Student: The target is a MarR family transcriptional regulator from Alphaproteobacteria.

Target sequence: MSTPKQELLAPPLRLSDYLPYHLTVAANAVSNLIGGAYRARFGLTVWQWRVLCTLGAEGAMTAQDVVALSAMDKVTVSRAIQGLRQRGLVSRVKSKADARAFDLHLTAHGRTTYQEIAPVALSYQDQILDDLSPEERRMLLELLRKVCVKARQLAPDE

Starting binder: MPRYLTEEQLEEILEILRENGLDDPKQLRSIRAYLEFSVEQDVTKEDIVEFVEDFYGDEAGELVEDFFESL

Predicted complex (target, then binder):
Amino acid sequence: MSTPKQELLAPPLRLSDYLPYHLTVAANAVSNLIGGAYRARFGLTVWQWRVLCTLGAEGAMTAQDVVALSAMDKVTVSRAIQGLRQRGLVSRVKSKADARAFDLHLTAHGRTTYQEIAPVALSYQDQILDDLSPEERRMLLELLRKVCVKARQLAPDE
Amino acid sequence: MPRYLTEEQLEEILEILRENGLDDPKQLRSIRAYLEFSVEQDVTKEDIVEFVEDFYGDEAGELVEDFFESL
Repeated sequence: MSTPKQELLAPPLRLSDYLPYHLTVAANAVSNLIGGAYRARFGLTVWQWRVLCTLGAEGAMTAQDVVALSAMDKVTVSRAIQGLRQRGLVSRVKSKADARAFDLHLTAHGRTTYQEIAPVALSYQDQILDDLSPEERRMLLELLRKVCVKARQLAPDE
Repeated sequence: MPRYLTEEQLEEILEILRENGLDDPKQLRSIRAYLEFSVEQDVTKEDIVEFVEDFYGDEAGELVEDFFESL
């Protein structure tokens, strides 16, 4: 029995071949594993950890800068900052560059916490990527960055 | 210091902001989302003012601070 040609013009969506599905599965698996570096020992959420990383790597900045650098929305960033400030890991001080703005920075305790977690998180990264060559690791990061840029360009304004 | 808002207070804050020029529906949805978080969590009035200051400006933050002082 032959299949009509019109049925062959619309390929099925198969999750095994659908890249967005695999990105989600991989992100969840990696995030759950790396969460062991900060969740149980330090009581941090993934959002709080991302703020610590942003401030730890880049230095003091405004909350809007954290939003721009961290793939978190304003509400999520604000919640994370509030929790980190309550724990004494982040301070909010008036910006020297703009007297009407506030900068966030790691406290001494926040810096120490970041420095204790970061090596463990990097070790998990090395273990996850152990089967990849250095070139494959660079290409994976580059390709993920390209996909993210394109998705943001196609996103609605709202 | 209250840990959260009533629904009536939440709507009143949004109306004050709307009446004073912060009337973009996208901005108001973002502010509403944060205020709803404060109803459920240990968020102070100072935290709310700071959120509005950080993302919507000093004048908007002042309106919210003035609202809390009027209570």

Tutor: All structures and effects of sequence changes discussed here are inferred from computer predictions, not measured.

Student: What happens with D54M and Y56K in the binder?

Tutor: This mutant is predicted to bind more weakly than the start. Both replacements lie in helix 3, but neither sequence has a reliable placement on the target, so contacts cannot explain the difference. The start remains the working design.

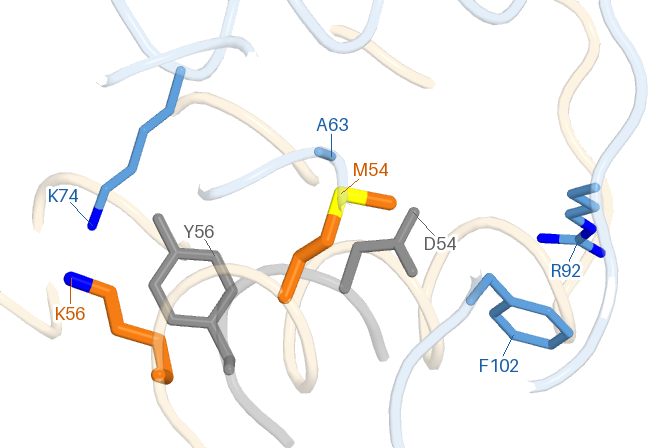
D54M and Y56K near target Ala63, Lys74, Arg92 and Phe102, with old side chains gray, new ones orange and target residues blue. Here and below, any dashes link polar atoms that lie close in one sampled model; some don't hold up in repeat predictions, and the text doesn't count them.

Student: How about E53I with D54Q?

Tutor: It comes out behind in the prediction and is dropped. Helix 3 loses two negative charges, but the binding arrangement is still too uncertain to interpret.

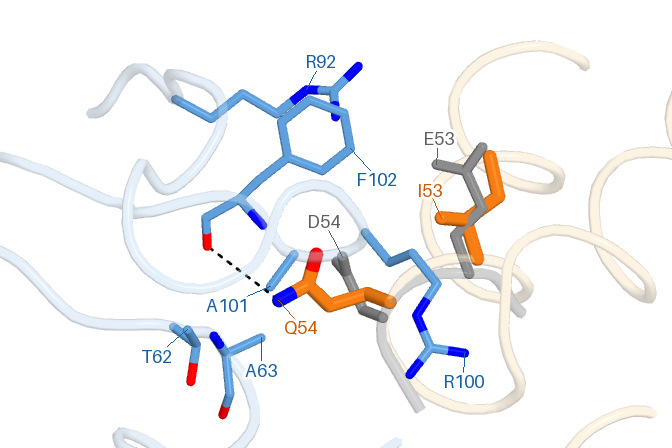
E53I and D54Q near target Ala63, Arg92, Arg100 and Phe102.

Student: And V43L with D58S?

Tutor: The prediction is about level. These replacements, in a loop and helix 4 respectively, leave the placement unresolved, and neither is kept.

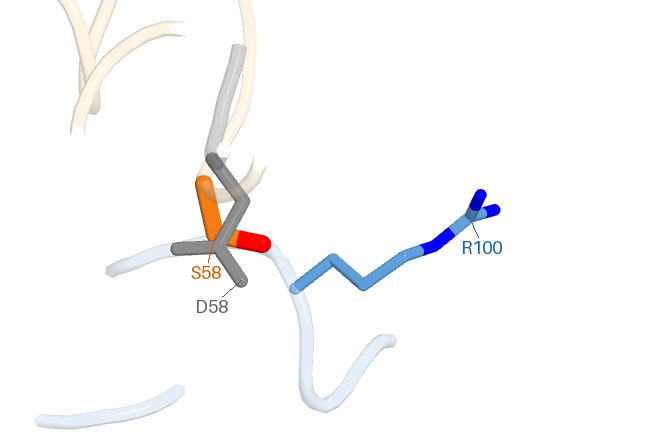
D58S beside target Arg100.

Student: What do F37I and Q41E do?

Tutor: This mutant is predicted to bind more tightly and becomes the working design. A credible complex now appears: Ile37 in binder helix 2 rests against target Arg79, and Glu41 in the following loop forms a salt bridge with it. Arginine offers both a hydrocarbon stem and a positive tip, so the pair plausibly complements it, though their contributions cannot be separated.

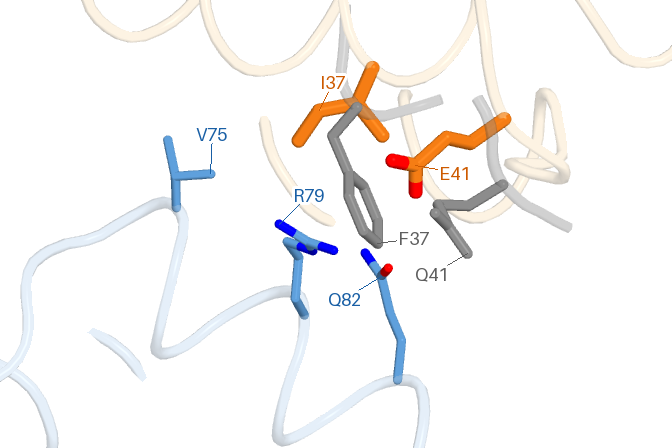
F37I and Q41E with target Val75, Arg79 and Gln82.

Student: What about D47N, E53W and A60N together?

Tutor: They come out ahead in the prediction, and all are carried forward. In helix 3, Asn47 touches target Gln82 as aspartate did. Trp53 trades glutamate's salt bridge with target Arg92 for packing against Phe102 and a hydrogen bond to the Arg100 backbone. Asn60 in helix 4, like alanine, makes no lasting contact. Elsewhere, binder Tyr34 gains a hydrogen bond to target Ser78, and binder Asp54 leaves target Ala63. Tryptophan's broad ring may help, but it is not tested alone.

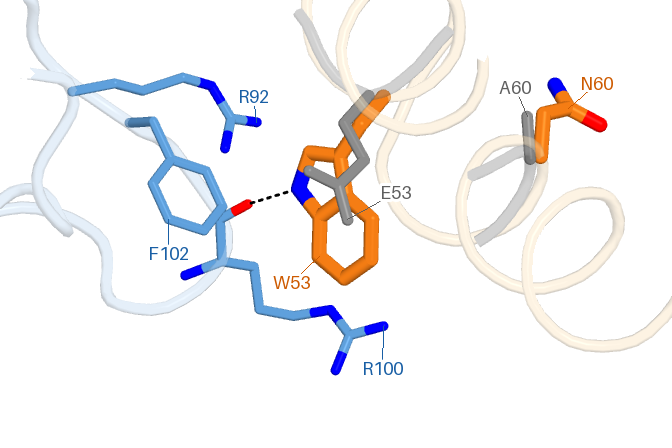
E53W and A60N with target Arg92, Arg100 and Phe102.

Student: How does F55V fare?

Tutor: It is predicted to bind much more weakly and is discarded. Phe55 in binder helix 3 nestles among target Ala63, Gln64, Val67 and Lys74, with a backbone hydrogen bond to Gln64. With valine, the complex is no longer reliably placed. Its short, branched side chain probably cannot fill that space.

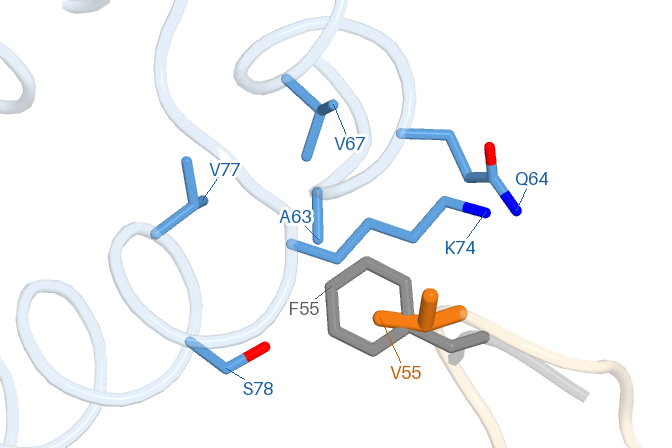
F55V amid target Ala63, Gln64, Val67, Lys74, Val77 and Ser78.

Student: And reversing a charge with E50R?

Tutor: That falls far behind in the prediction, so glutamate stays. Glu50 in binder helix 3 forms salt bridges with target Arg85 and Arg92 and lies against the latter. Arginine would put a positive charge between them, a likely reason the modelled arrangement becomes uncertain.

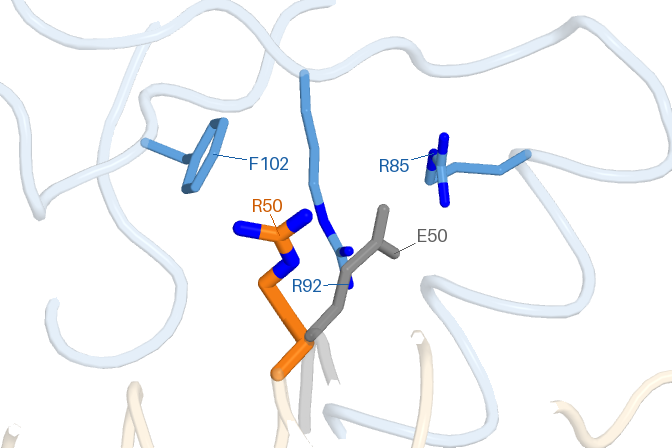
E50R with target Arg85, Arg92 and Phe102.

Student: What does L28Q change?

Tutor: Predicted binding is essentially unchanged, and it is not adopted. Neither residue at this helix 2 position holds a contact with the target. Binder Tyr34 loses its hydrogen bond to target Ser78, suggesting that bond matters little.

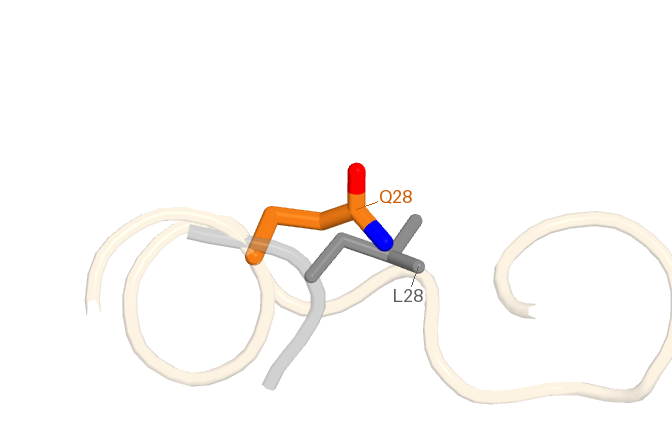
L28Q, with no target residue near enough to show.

Student: What about F55M?

Tutor: Methionine is predicted to bind more tightly and joins the working design. It preserves phenylalanine's contacts, reaches target Val77 as well, and adds a backbone hydrogen bond to Lys74. Binder Tyr56 now leans on that lysine too, while the Tyr34 bond to target Ser78 disappears. A long, flexible hydrophobic chain seems to fit this hollow better than either a rigid ring or a short valine.

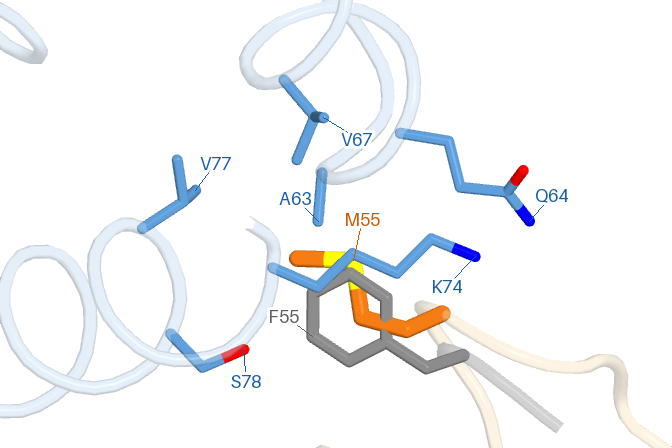
F55M amid target Ala63, Gln64, Val67, Lys74, Val77 and Ser78.

Student: How do D58A and E62N do?

Tutor: They come out roughly even in the prediction and are left aside. Both original helix 4 residues form salt bridges with target Arg100. Ala58 retains only the packing, and Asn62 just grazes the arginine. Those charge pairs seem dispensable, perhaps because water competes for them at a target loop.

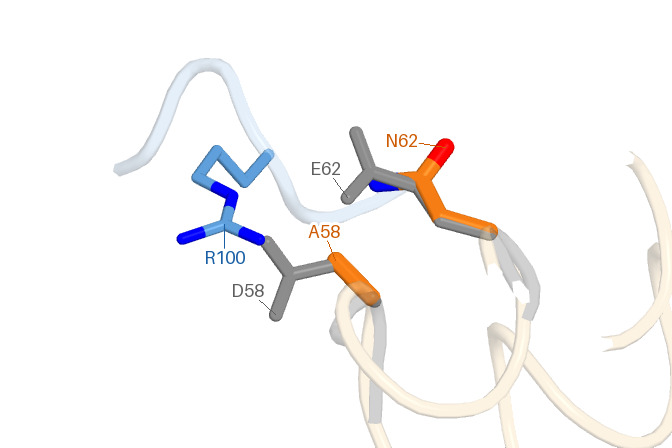
D58A and E62N beside target Arg100.

Student: And W53E with E65K?

Tutor: Weaker binding is predicted, so the working design stands. Glu53 recovers the salt bridge to target Arg92 and still touches Phe102, but loses tryptophan's hydrogen bond to the Arg100 backbone. Position 65 in helix 4 has no stable contact either way. Binder Asp54 regains target Ala63, while Met55 loses its packing on Gln64 and backbone bond to Lys74. This again points toward tryptophan, although Lys65 could contribute to the decline.

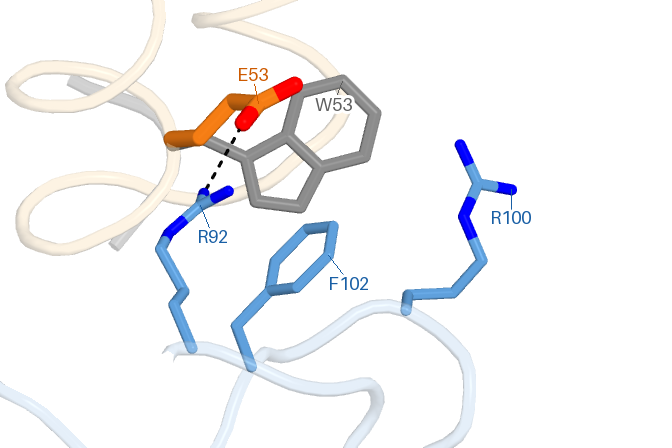
W53E with target Arg92, Arg100 and Phe102.

Student: What happens with E50Q and D54R?

Tutor: The mutant is predicted to bind far more weakly and is rejected. Like Glu50, binder Asp54 forms a salt bridge with target Arg92, and its backbone also bonds to Gln64. Neutralizing one acid and reversing the other leaves no dependable placement, probably because the target's arginines lose their partners and face a like charge.

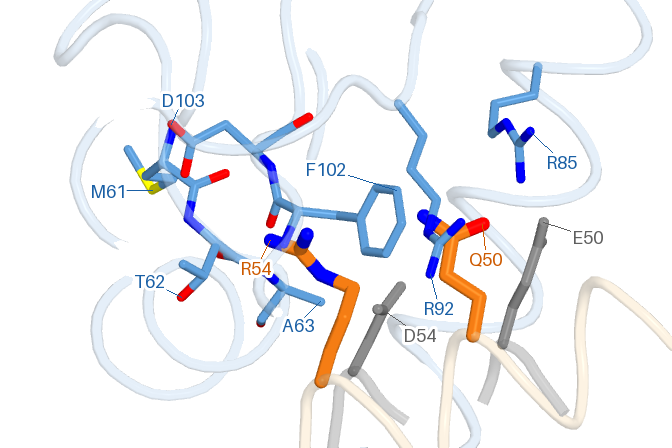
E50Q and D54R, overlaid on the working design's pose, near target Ala63, Arg85, Arg92 and Phe102.

Student: And F51M, D54Q and D58E?

Tutor: These come out far behind in the prediction, without a trustworthy complex, and none is kept. Phe51 in binder helix 3 ordinarily covers target Lys74, Val75 and Ser78. Losing that ring or Asp54's charge could be responsible. Glu58 preserves the charge that pairs with target Arg100, making it a less likely cause, but nothing is isolated here.

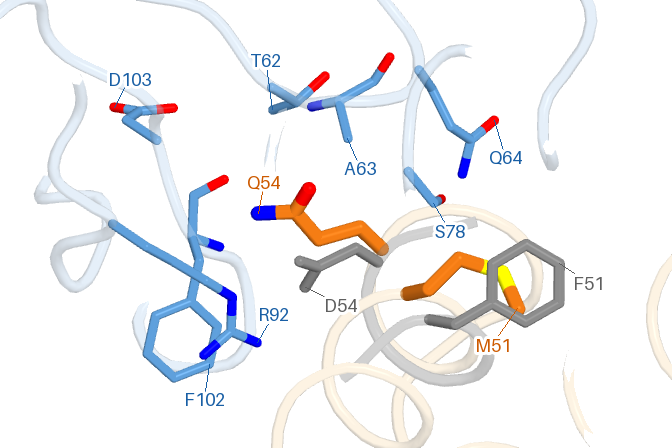
F51M and D54Q, overlaid on the working design's pose, near target Ala63, Gln64, Ser78 and Arg92.

Student: What does T44P do?

Tutor: It is predicted to bind more tightly and is retained. Neither threonine nor proline in this loop makes a persistent target contact. However, binder Asn47 gains a backbone hydrogen bond to target Gln82, and Met55 now touches Ser78. Proline may stiffen the approach to helix 3 and so help indirectly.

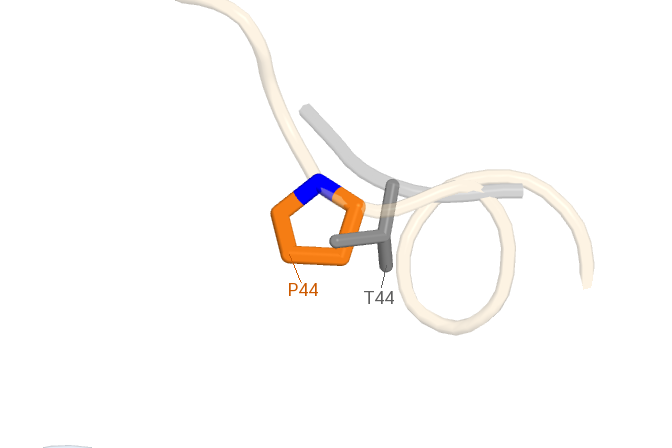
T44P, with no target residue close enough to appear.

Student: How about E50G?

Tutor: Much weaker binding is predicted, and Glu50 remains. Glycine cannot bridge target Arg85 and Arg92, it may loosen the helix, and the placement becomes unreliable. Since it brings no positive charge, repulsion alone cannot account for the losses at this position. The acid itself appears important.

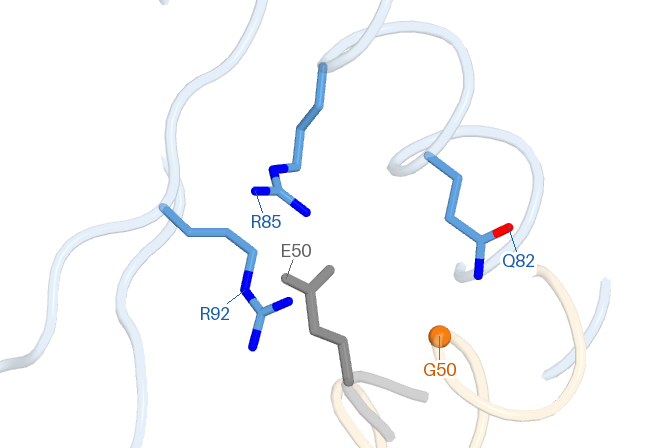
E50G with target Gln82, Arg85 and Arg92.

Student: And T6D with Y56H?

Tutor: The pair comes out ahead in the prediction and enters the working design. Loop position 6 has no regular target contact before or after, and His56 lies against target Lys74 as tyrosine did. Binder Trp53 gains packing on target Arg100, but the contacts do not reveal which replacement helps.

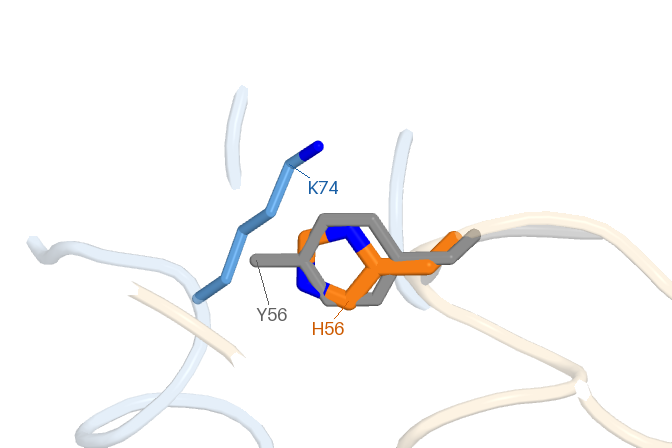
Y56H beside target Lys74.

Student: What about Y34F, M55L and H56Y?

Tutor: This mutant is predicted to bind more weakly and is not kept. Phe34 in helix 2 still touches target Val75 and adds Arg79, but lacks the hydroxyl for tyrosine's hydrogen bond to Gln82. Leu55 keeps target Ala63, Gln64 and Lys74 and gains a backbone bond to Gln64, yet misses Val67, Val77 and Ser78. Tyr56 meets Lys74 as histidine did. Elsewhere, binder Arg29 gains a salt bridge to target Glu158, while binder Phe51 leaves Lys74 and Asp54 loses its backbone bond to Gln64. Leucine's shorter reach is a plausible cause, though any of the replacements may contribute.

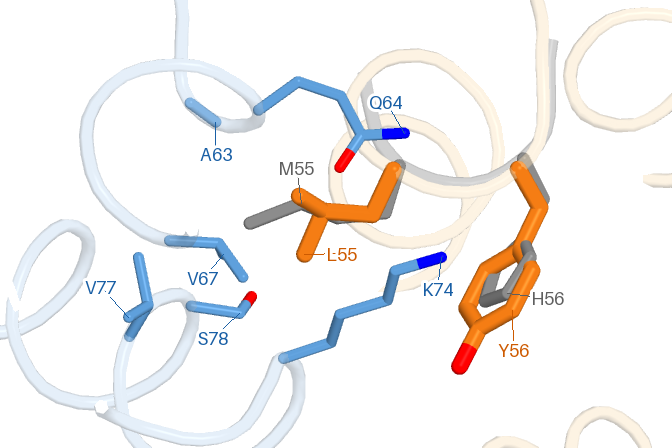
M55L and H56Y amid target Ala63, Gln64, Val67, Lys74, Val77 and Ser78.

Student: Which design is best overall?

Tutor: The one carrying T6D, F37I, Q41E, T44P, D47N, E53W, F55M, Y56H and A60N. It is predicted to bind far more tightly than the start, with a confidently modelled interface.

Final sequence: MPRYLDEEQLEEILEILRENGLDDPKQLRSIRAYLEISVEEDVPKENIVEFVWDMHGDENGELVEDFFESL

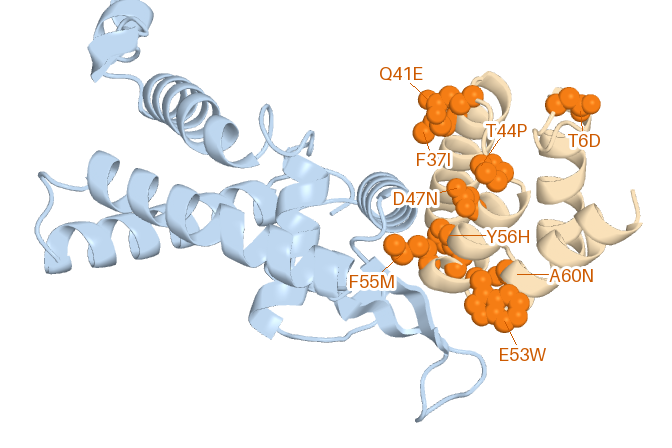
The whole final complex, with the target pale blue, the binder pale orange and side chains that differ from the start as orange spheres.

Student: So what does this target want from a binder?

Tutor: The predictions favor a helix 3 that combines acids with hydrophobic packing. The clearest preferences are glutamate at binder position 50, between target Arg85 and Arg92, and a long, flexible methionine at 55, reaching Ala63, Val67 and Val77. Evidence from combined replacements also supports binder Asp54 near target Arg92, aromatic Phe51 over Lys74 and Val75, and Trp53 against Arg100 and Phe102.

Around that core, the favored design has Ile37 and Glu41 at target Arg79, Tyr34 and Asn47 at Gln82, His56 at Lys74, and a proline at 44 ahead of helix 3. The salt bridges from positions 58 and 62 appear optional. The predictions argue against removing or reversing the negative charge facing Arg85 and Arg92, and against short, branched side chains at 55.